# Nanobody against a Mesorhizobium response regulator: what the interface asks for

The most distinctive feature of this site is a tryptophan held out in a loop, with a histidine before it and a proline and an aspartate after it. In a few residues the target offers a broad aromatic surface, a tight turn and a negative charge. Around this loop lie a second loop, rich in small residues, and the chain's C-terminal tail, which carries a glutamate and a phenylalanine.

The target is a response regulator from Mesorhizobium, possibly a single domain of it. Such proteins relay signals in bacterial two-component systems. The binder is a nanobody, which meets its target mainly through three variable loops, CDR1 to CDR3. Residues are numbered sequentially along each chain, so the nanobody numbers follow no antibody scheme.

Target sequence: MLSPVVLVVEDEELISWNLEAELVEAGYTVALARSCAEAADFLDTHWPDVAVLDVRLSDGECIDAAKKLYANGVPFIVHSAFPPTDIDVAFRPGTSVSKPGGISDIVAEVTRLTASTKEPF

Starting nanobody: EVQLVESGGGLVQPGGSLRLSCTASGMIYDIYSMGWYRQAPGNQRELAATIFRYGIIHYADSVKGRFTISRDKNTVYLQMNSLKPEDTAVYYCHLRLKLSWPSLAEYWGQGTQVTVSS

The two are predicted to dock like this:
Amino acid sequence: MLSPVVLVVEDEELISWNLEAELVEAGYTVALARSCAEAADFLDTHWPDVAVLDVRLSDGECIDAAKKLYANGVPFIVHSAFPPTDIDVAFRPGTSVSKPGGISDIVAEVTRLTASTKEPF
Amino acid sequence: EVQLVESGGGLVQPGGSLRLSCTASGMIYDIYSMGWYRQAPGNQRELAATIFRYGIIHYADSVKGRFTISRDKNTVYLQMNSLKPEDTAVYYCHLRLKLSWPSLAEYWGQGTQVTVSS
Repeated sequence: MLSPVVLVVEDEELISWNLEAELVEAGYTVALARSCAEAADFLDTHWPDVAVLDVRLSDGECIDAAKKLYANGVPFIVHSAFPPTDIDVAFRPGTSVSKPGGISDIVAEVTRLTASTKEPF
Repeated sequence: EVQLVESGGGLVQPGGSLRLSCTASGMIYDIYSMGWYRQAPGNQRELAATIFRYGIIHYADSVKGRFTISRDKNTVYLQMNSLKPEDTAVYYCHLRLKLSWPSLAEYWGQGTQVTVSS
């Protein structure tokens, strides 16, 4: 039985470690990307079940990653302090978890996005 | 072996409706997405509609509001209303299966003709 895979796009080491730990505890396999470019490249050859996306990392805005997530039908969470009107339209398909929302809010939303009557094929 | 069985095509007048169905059979255990692509003579194959495992649905702009994709287990349906001559094409069922991480496998149906003509 395959564990659902969460792509976590986050360059803050402590945040990514804590998020990974909580997601693994919740039964997910975690893939990490530490830059927007790394995330975009990853999505050319990998299909995670869900993604947790910081809007802006050290290499800029993760617009290309957000576009690829949508194109591949991957639900994603946008973890941002910015309102939707202040971020690129590419992030609109994602579900926002606003800061200072904690890691438990993100994990709860990941679980909700992957738990659906639509999931059973 | 994975097989896709398409049905529901045919000849219809402008403004009419058709309902396509596609059933995936064989070793079907982890569907990532199912949907429909179409190809008119002289054109590239293009997306019409896709439904993904977690409920995200994509439609081509040219069919939004007129086509509705739905699924029931290994079967995907495309309800096509308000058909136009421009919808004339061969419609291909498309299946993506999730294999061992990170792999996907893709499968295509043989195609079913939809002709919209007075």

Structures and binding effects alike are computed, the effects being judged from the interface a prediction model builds; none of them is measured.

In the starting model, CDR3 covers the target's Trp47 loop, CDR2 lies across Asp49, Asn72, Gly73 and Pro75, and CDR1 reaches Trp47 and Phe121. Each round below changes the running best, which is at first this starting design.

## Round 1: R53Y

Arg53 is in CDR2. It forms a salt bridge with the target's Asp49 and packs against Phe121. The replacement, tyrosine, is aromatic and uncharged.

The modelled interface deteriorates greatly, and the starting design stays the running best. The model finds no reliable position for Tyr53. A likely reason is the lost positive charge, since tyrosine cannot form a salt bridge with an aspartate.

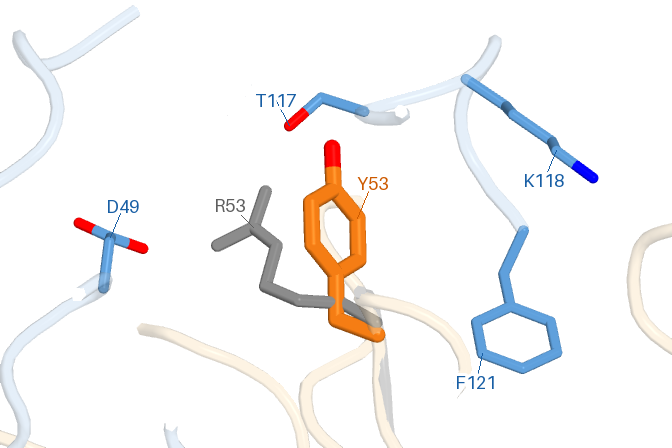
Close-up of R53Y, with the old side chain in gray, the new one in orange and the target's Asp49, Thr117, Lys118 and Phe121 in blue. Here and below, any dashes link polar atoms that lie close in one sampled model; the text counts only contacts that most of the models share.

## Round 2: I31P and L104F

Two replacements come together. Ile31, in CDR1, packs on the target's Phe121, and Leu104, in CDR3, packs on Trp47. Proline at 31 is more rigid, while phenylalanine at 104 is larger and aromatic.

With both in place the modelled interface deteriorates, so neither is kept. Neither new side chain is placed with confidence. Proline's rigidity or phenylalanine's bulk could be at fault, but the pair does not show which.

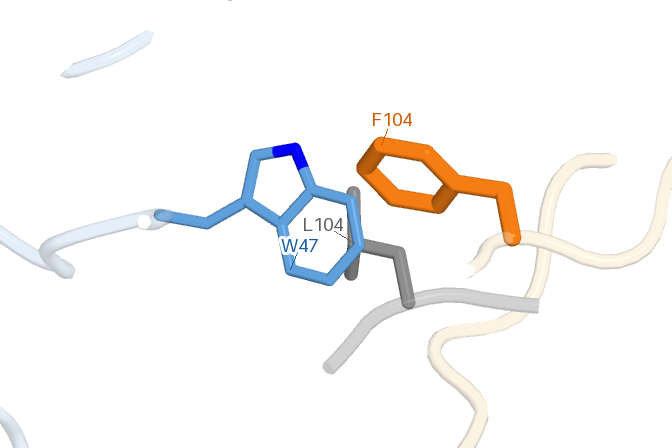
Close-up of L104F beside the target's Trp47.

## Round 3: P102N

Pro102 sits in CDR3 and packs on the target's His46. Asparagine is of similar size but polar.

This time the modelled interface improves, and P102N joins the running best. Asn102 still packs on His46, and the clearer changes are at its neighbors. The side chain of Lys98 gains a hydrogen bond to the backbone of Trp47, and Trp101 gains a backbone-to-backbone hydrogen bond with the same residue. In exchange, the Trp101 side chain gives up its packing on Trp47 and Pro48. The new hydrogen bonds probably outweigh that lost packing.

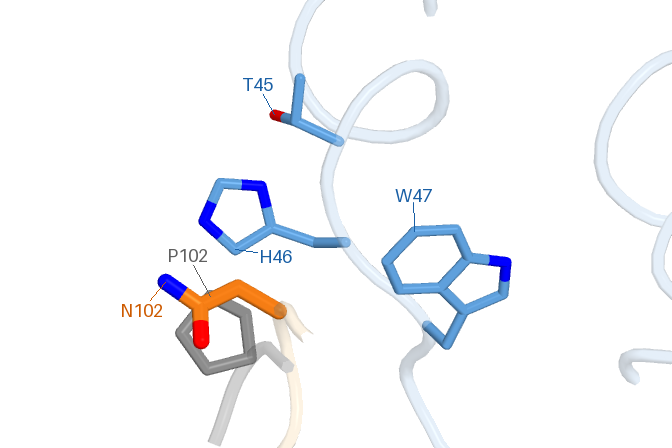
Close-up of P102N with the target's Thr45, His46 and Trp47.

## Round 4: S33M

Ser33, in CDR1, only grazes the target's Phe121. Methionine is longer and apolar, and could in principle reach further.

The modelled interface stays about the same, and the running best keeps Ser33. Met33 makes no lasting contact with the target. The extra length probably goes unused, which would explain why so large a change in side chain matters so little.

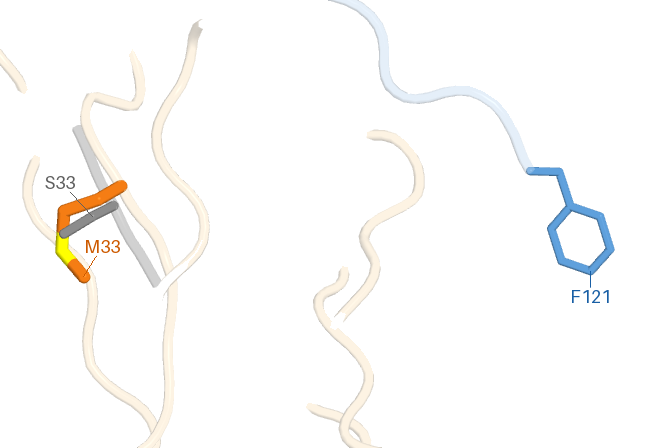
Close-up of S33M near the target's Phe121.

## Round 5: D30S

Asp30, also in CDR1, lies at the rim and has only a glancing contact with the target's Met1. Serine is smaller and removes the negative charge.

There is again no real change in the modelled interface, and Asp30 remains. Ser30 now lightly touches Glu119, while Ile31 and Arg71 of the binder both lose their packing on Phe121. The contacts do not explain why those losses carry no visible cost.

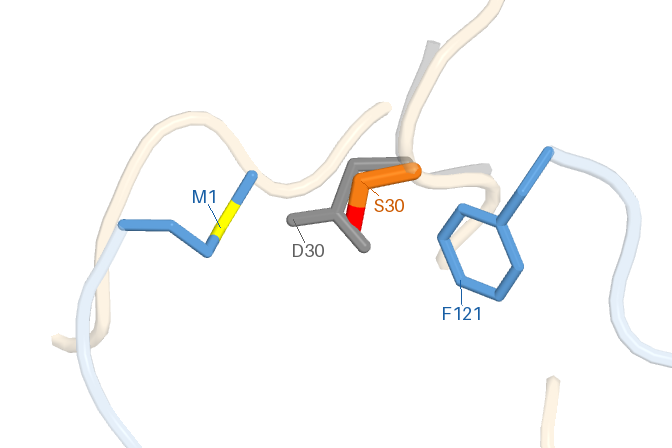
Close-up of D30S with the target's Met1 and Phe121.

## Round 6: K98I

Lys98, in CDR3, does several jobs in the running best. It packs on the target's Trp47, hydrogen-bonds to that residue's backbone and forms a salt bridge with Asp49. Isoleucine offers an apolar side chain with no charge.

The modelled interface becomes far worse, and Lys98 is retained. Ile98 has no dependable position in the model. Isoleucine can make neither the salt bridge nor the side-chain hydrogen bond, and that is the probable cause.

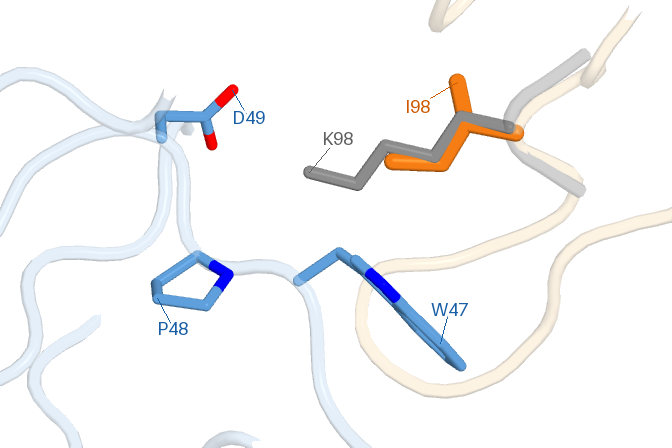
Close-up of K98I with the target's Trp47, Pro48 and Asp49.

## Round 7: R53Y

The replacement from Round 1 returns, now in a binder that carries Asn102. Arg53 still has its salt bridge with the target's Asp49 and its packing on Phe121.

Once more the modelled interface deteriorates sharply, and Arg53 stays. Tyr53 does little more than brush Pro120. As before, the missing positive charge is the likeliest explanation, and the changed CDR3 does not make up for it.

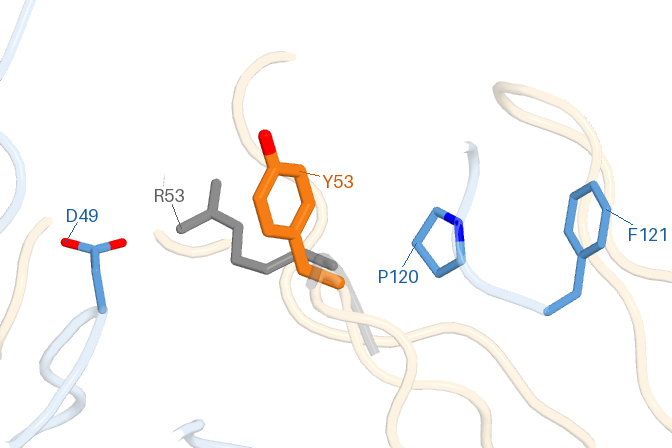
Close-up of R53Y with the target's Asp49, Pro120 and Phe121.

## Round 8: D30G and Y54F

Asp30 has its slight contact with the target's Met1. Tyr54, in CDR2, hydrogen-bonds to Asp49 and packs on Asp49, Pro75, Thr114 and Thr117. Glycine removes the side chain at 30, and phenylalanine at 54 keeps the ring but drops the hydroxyl.

The modelled interface is worse for the pair, and the running best is unchanged. Gly30 has no steady contact. Phe54 still packs on Asp49, Pro75 and Thr114, but the hydrogen bond and the Thr117 contact are gone. The lost hydroxyl may be responsible, though this pair cannot prove it.

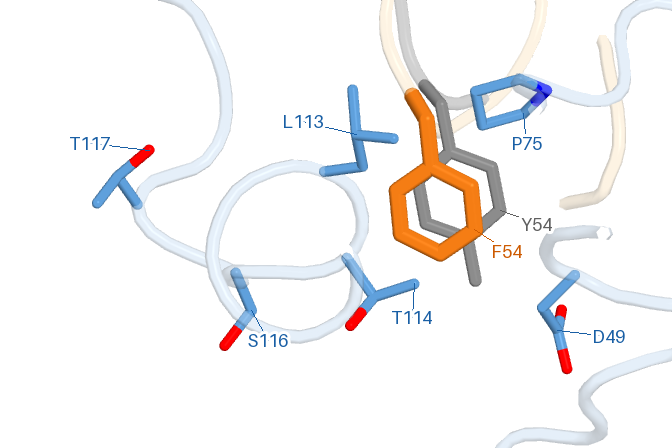
Close-up of Y54F with the target's Asp49, Pro75, Leu113, Thr114, Ser116 and Thr117.

## Round 9: Y54Q and K98Q

Both residues reach the target's Asp49: Tyr54 by a hydrogen bond, Lys98 by a salt bridge. Tyr54 also packs on Pro75, Thr114 and Thr117, and Lys98 on Trp47. Glutamine at each position is polar but neither charged nor aromatic.

Here the modelled interface deteriorates by a wide margin, and both original residues stay. Neither glutamine settles into a confident position. Losing a ring and a positive charge at once plausibly hurts, but the two shares cannot be separated.

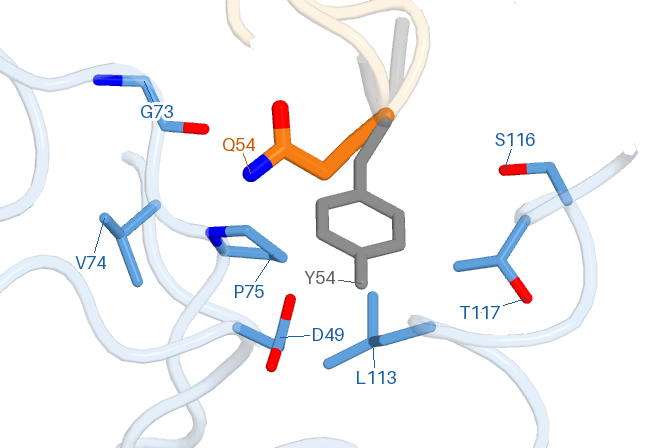
Close-up of Y54Q, with the variant laid onto the earlier design's pose, near the target's Asp49, Gly73, Val74, Pro75, Leu113, Ser116 and Thr117.

## Round 10: W101L

Trp101, in CDR3, packs on the target's Val5, Ala31, Phe42 and His46, and its backbone hydrogen-bonds with that of Trp47. Leucine is also apolar but much smaller.

The modelled interface improves, so Leu101 enters the running best. It keeps the packing on Val5 and His46 and the backbone hydrogen bond, while the contacts with Ala31 and Phe42 disappear. The smaller side chain may simply fit more easily, but the contact list, which only shrinks, does not explain the gain.

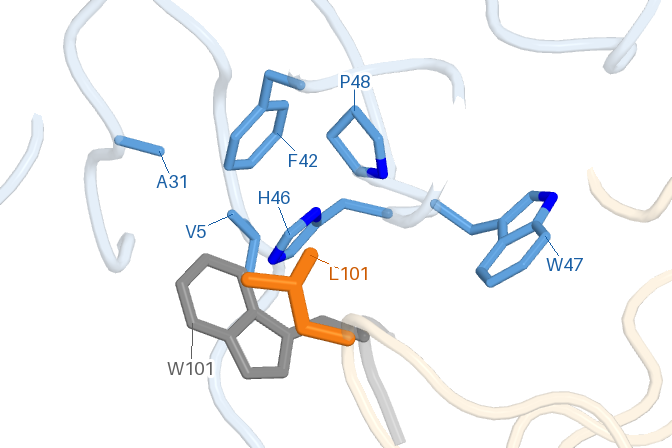
Close-up of W101L with the target's Val5, Ala31, Phe42, His46, Trp47 and Pro48.

## Round 11: D30R and Y32F

Both replacements are in CDR1. Asp30 now has no steady contact with the target. Tyr32 packs on Trp47 and hydrogen-bonds to the backbone of Asn72. Arginine reverses the charge at 30, and phenylalanine removes the hydroxyl at 32.

Together they give a better modelled interface, and both are carried forward. Arg30 packs on Phe121, and Phe32 packs on Trp47 and Asn72 without the former hydrogen bond. Elsewhere, Arg53 loses its salt bridge with Asp49. The added packing may outweigh these losses, but the credit belongs to the pair.

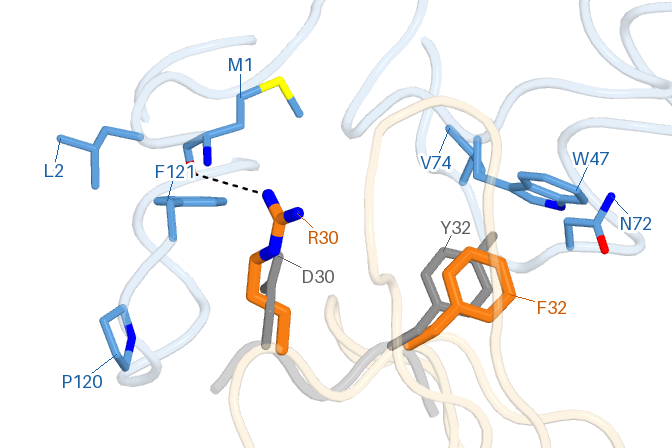
Close-up of Y32F and D30R with the target's Met1, Leu2, Trp47, Asn72, Val74, Pro120 and Phe121.

## Round 12: F52M

Phe52, in CDR2, packs on the target's Asn72 and Gly73. Methionine is apolar too, but it is flexible and has no ring.

The modelled interface deteriorates severely, and Phe52 stays. Met52 touches the same two residues. Arg53 regains its salt bridge with Asp49 and Leu101 gains packing on Pro48, yet Tyr54 loses Thr114 and Ile56 loses Pro75. Phenylalanine's rigid, flat ring probably suits this surface better than a flexible chain.

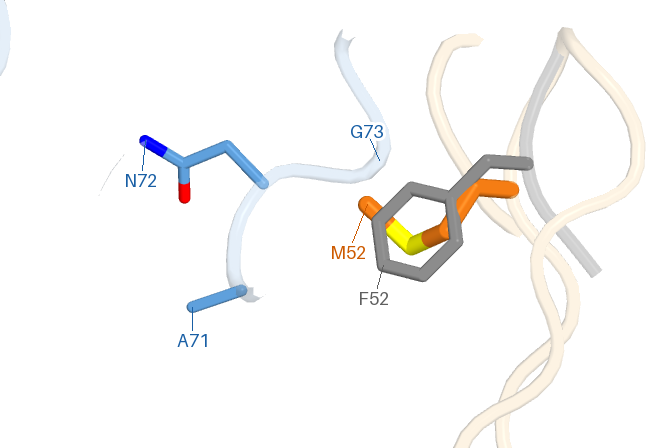
Close-up of F52M with the target's Ala71, Asn72 and Gly73.

## Round 13: L101E

Leu101 packs on the target's Val5 and His46 and shares a backbone hydrogen bond with Trp47. Glutamate brings a negative charge to this position.

The modelled interface is worse, and the running best keeps leucine. Glu101 retains the backbone hydrogen bond and the contact with Val5, but not the packing on His46. A charged group is probably a poor match for apolar Val5.

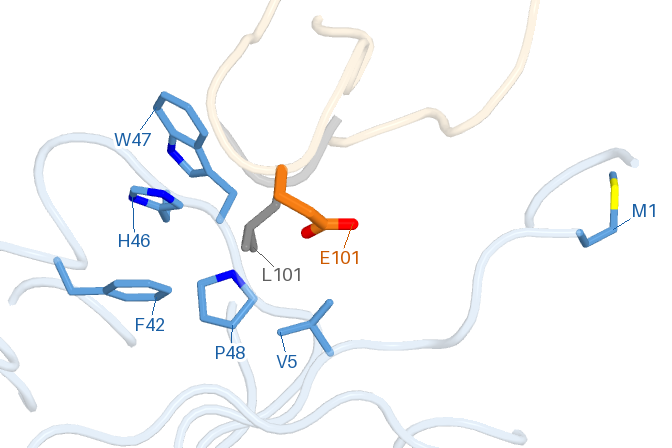
Close-up of L101E with the target's Met1, Val5, Phe42, His46, Trp47 and Pro48.

## Round 14: I31Q and F52Y

Ile31 now has only a faint contact with the target's Glu119, while Phe52 packs on Asn72 and Gly73. Glutamine makes position 31 polar. Tyrosine at 52 keeps the ring and adds a hydroxyl.

The pair leaves the modelled interface much worse, and neither replacement is adopted. The model is unsure where either new side chain goes. The added polarity may be unwelcome at one position or both, but the pair leaves that open.

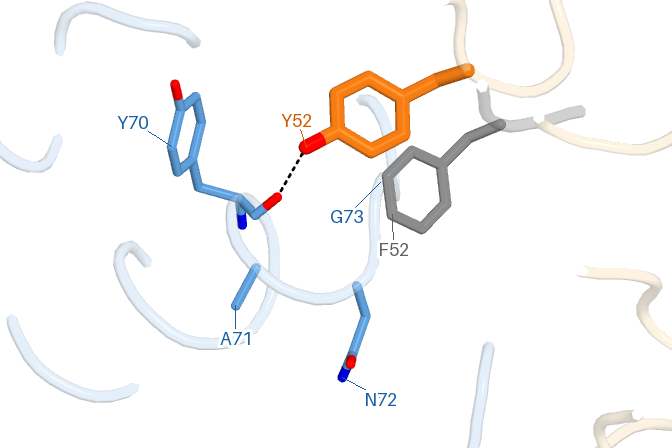
Close-up of F52Y with the target's Tyr70, Ala71, Asn72 and Gly73.

## Round 15: R30K and Y54G

Arg30 packs on the target's Phe121. Tyr54 hydrogen-bonds to Asp49 and packs on Asp49, Pro75, Thr114, Thr117 and Phe121. Lysine preserves the positive charge at 30, whereas glycine removes the whole side chain at 54.

A large deterioration of the modelled interface follows, and the running best stands. Lys30 still packs on Phe121, but Gly54 keeps only a trace of contact with Thr117. The missing tyrosine side chain is the more visible loss, although lysine's share is not isolated.

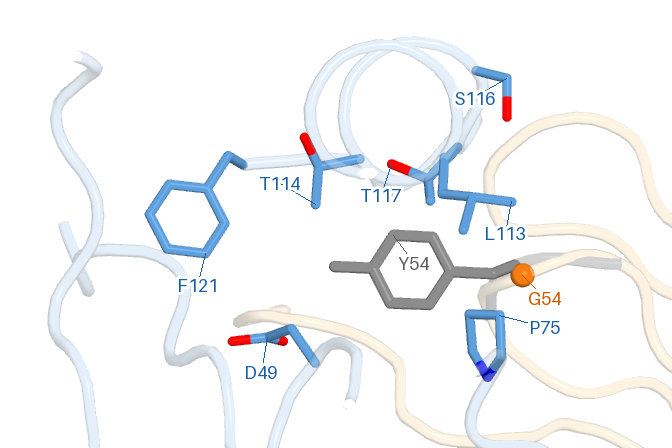
Close-up of Y54G with the target's Asp49, Pro75, Leu113, Thr114, Ser116, Thr117 and Phe121.

## Round 16: Y54F

Phenylalanine returns at position 54, this time alone. Tyr54 has the same hydrogen bond and packing as in the previous round.

The modelled interface deteriorates, and tyrosine is kept. Phe54 packs on all five of the same target residues, and only the hydrogen bond to Asp49 is missing. That points to the hydroxyl as the part that matters here.

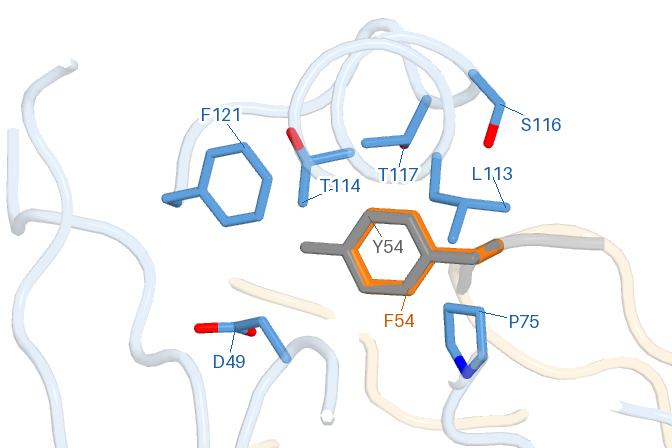
Close-up of Y54F with the target's Asp49, Pro75, Leu113, Thr114, Ser116, Thr117 and Phe121.

## Round 17: Y54Q

Glutamine is now tried alone at 54, against the same tyrosine contacts. It can form hydrogen bonds but has no ring.

Again the modelled interface is worse, and Tyr54 remains. The glutamine side chain hydrogen-bonds to the backbone of Asp49 but packs only on Pro75. Losing the ring's broad packing is the probable cost.

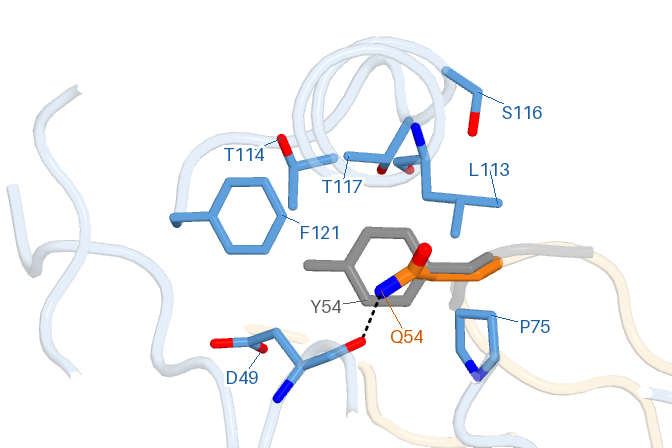
Close-up of Y54Q with the target's Asp49, Pro75, Leu113, Thr114, Ser116, Thr117 and Phe121.

## Round 18: N102S

Asn102 packs on the target's His46. Serine is smaller and also polar.

The modelled interface holds about level, and asparagine stays. Ser102 keeps the packing on His46, and Leu101 gains contact with Trp47. Both residues are small and polar, which may be why the exchange makes so little difference.

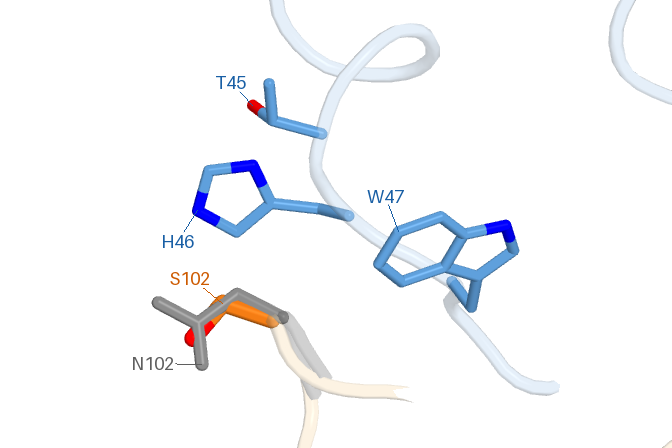
Close-up of N102S with the target's Thr45, His46 and Trp47.

## The overall best

The best design is the one reached in Round 11. It carries D30R, Y32F, W101L and P102N, and its modelled interface is far better than that of the starting nanobody.

Final nanobody: EVQLVESGGGLVQPGGSLRLSCTASGMIYRIFSMGWYRQAPGNQRELAATIFRYGIIHYADSVKGRFTISRDKNTVYLQMNSLKPEDTAVYYCHLRLKLSLNSLAEYWGQGTQVTVSS

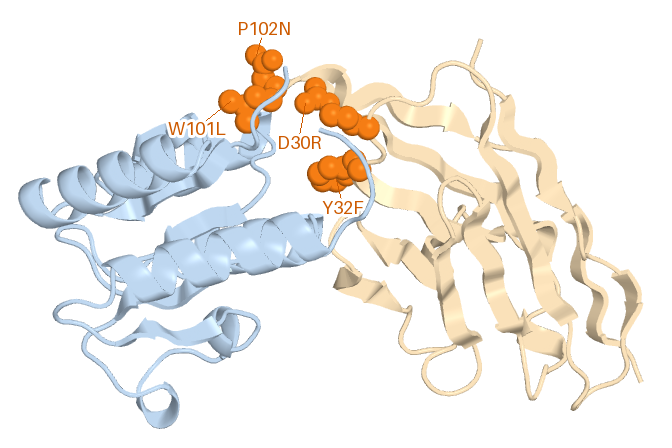
The whole final complex, with the target in pale blue, the binder in pale orange and the side chains that differ from the start as orange spheres.

## What this target wants from a binder

The predictions favor a positive charge opposite the target's Asp49. Lys98 fills that role while also holding Trp47. Isoleucine there is far worse, and glutamine fails in a pair. Arg53 also looks important, since tyrosine is far worse both times. In the final model it pairs with Glu119 instead of Asp49, but no replacement has been tried in that setting.

Position 54 calls for tyrosine, with both its ring and its hydroxyl. Phenylalanine keeps the packing and glutamine keeps a hydrogen bond, yet each alone is worse. Position 52 favors phenylalanine over methionine; tyrosine is tested only alongside I31Q, so the case against it is weaker.

Near Val5 and His46, a medium-sized apolar side chain serves best at 101: leucine is predicted to be better than tryptophan, and glutamate worse than leucine. Next to it, 102 favors small polar residues, with asparagine better than proline and serine about equal to asparagine.

In CDR1, Arg30 and Phe32 are favored as a pair, with their separate shares unknown. Position 33 seems tolerant, as methionine changes little. Proline and glutamine at 31, and phenylalanine at 104, appear only in unfavorable pairs, so they call for caution rather than a firm rule.

Ile56 packs on Gly73 and Pro75, His58 hydrogen-bonds to the backbone of Tyr70, and Arg71 pairs with Glu119. None of these three has been varied, so keeping them is the cautious choice. Above all, the predictions advise against removing the positive charge at 53 or 98, or trimming the tyrosine at 54.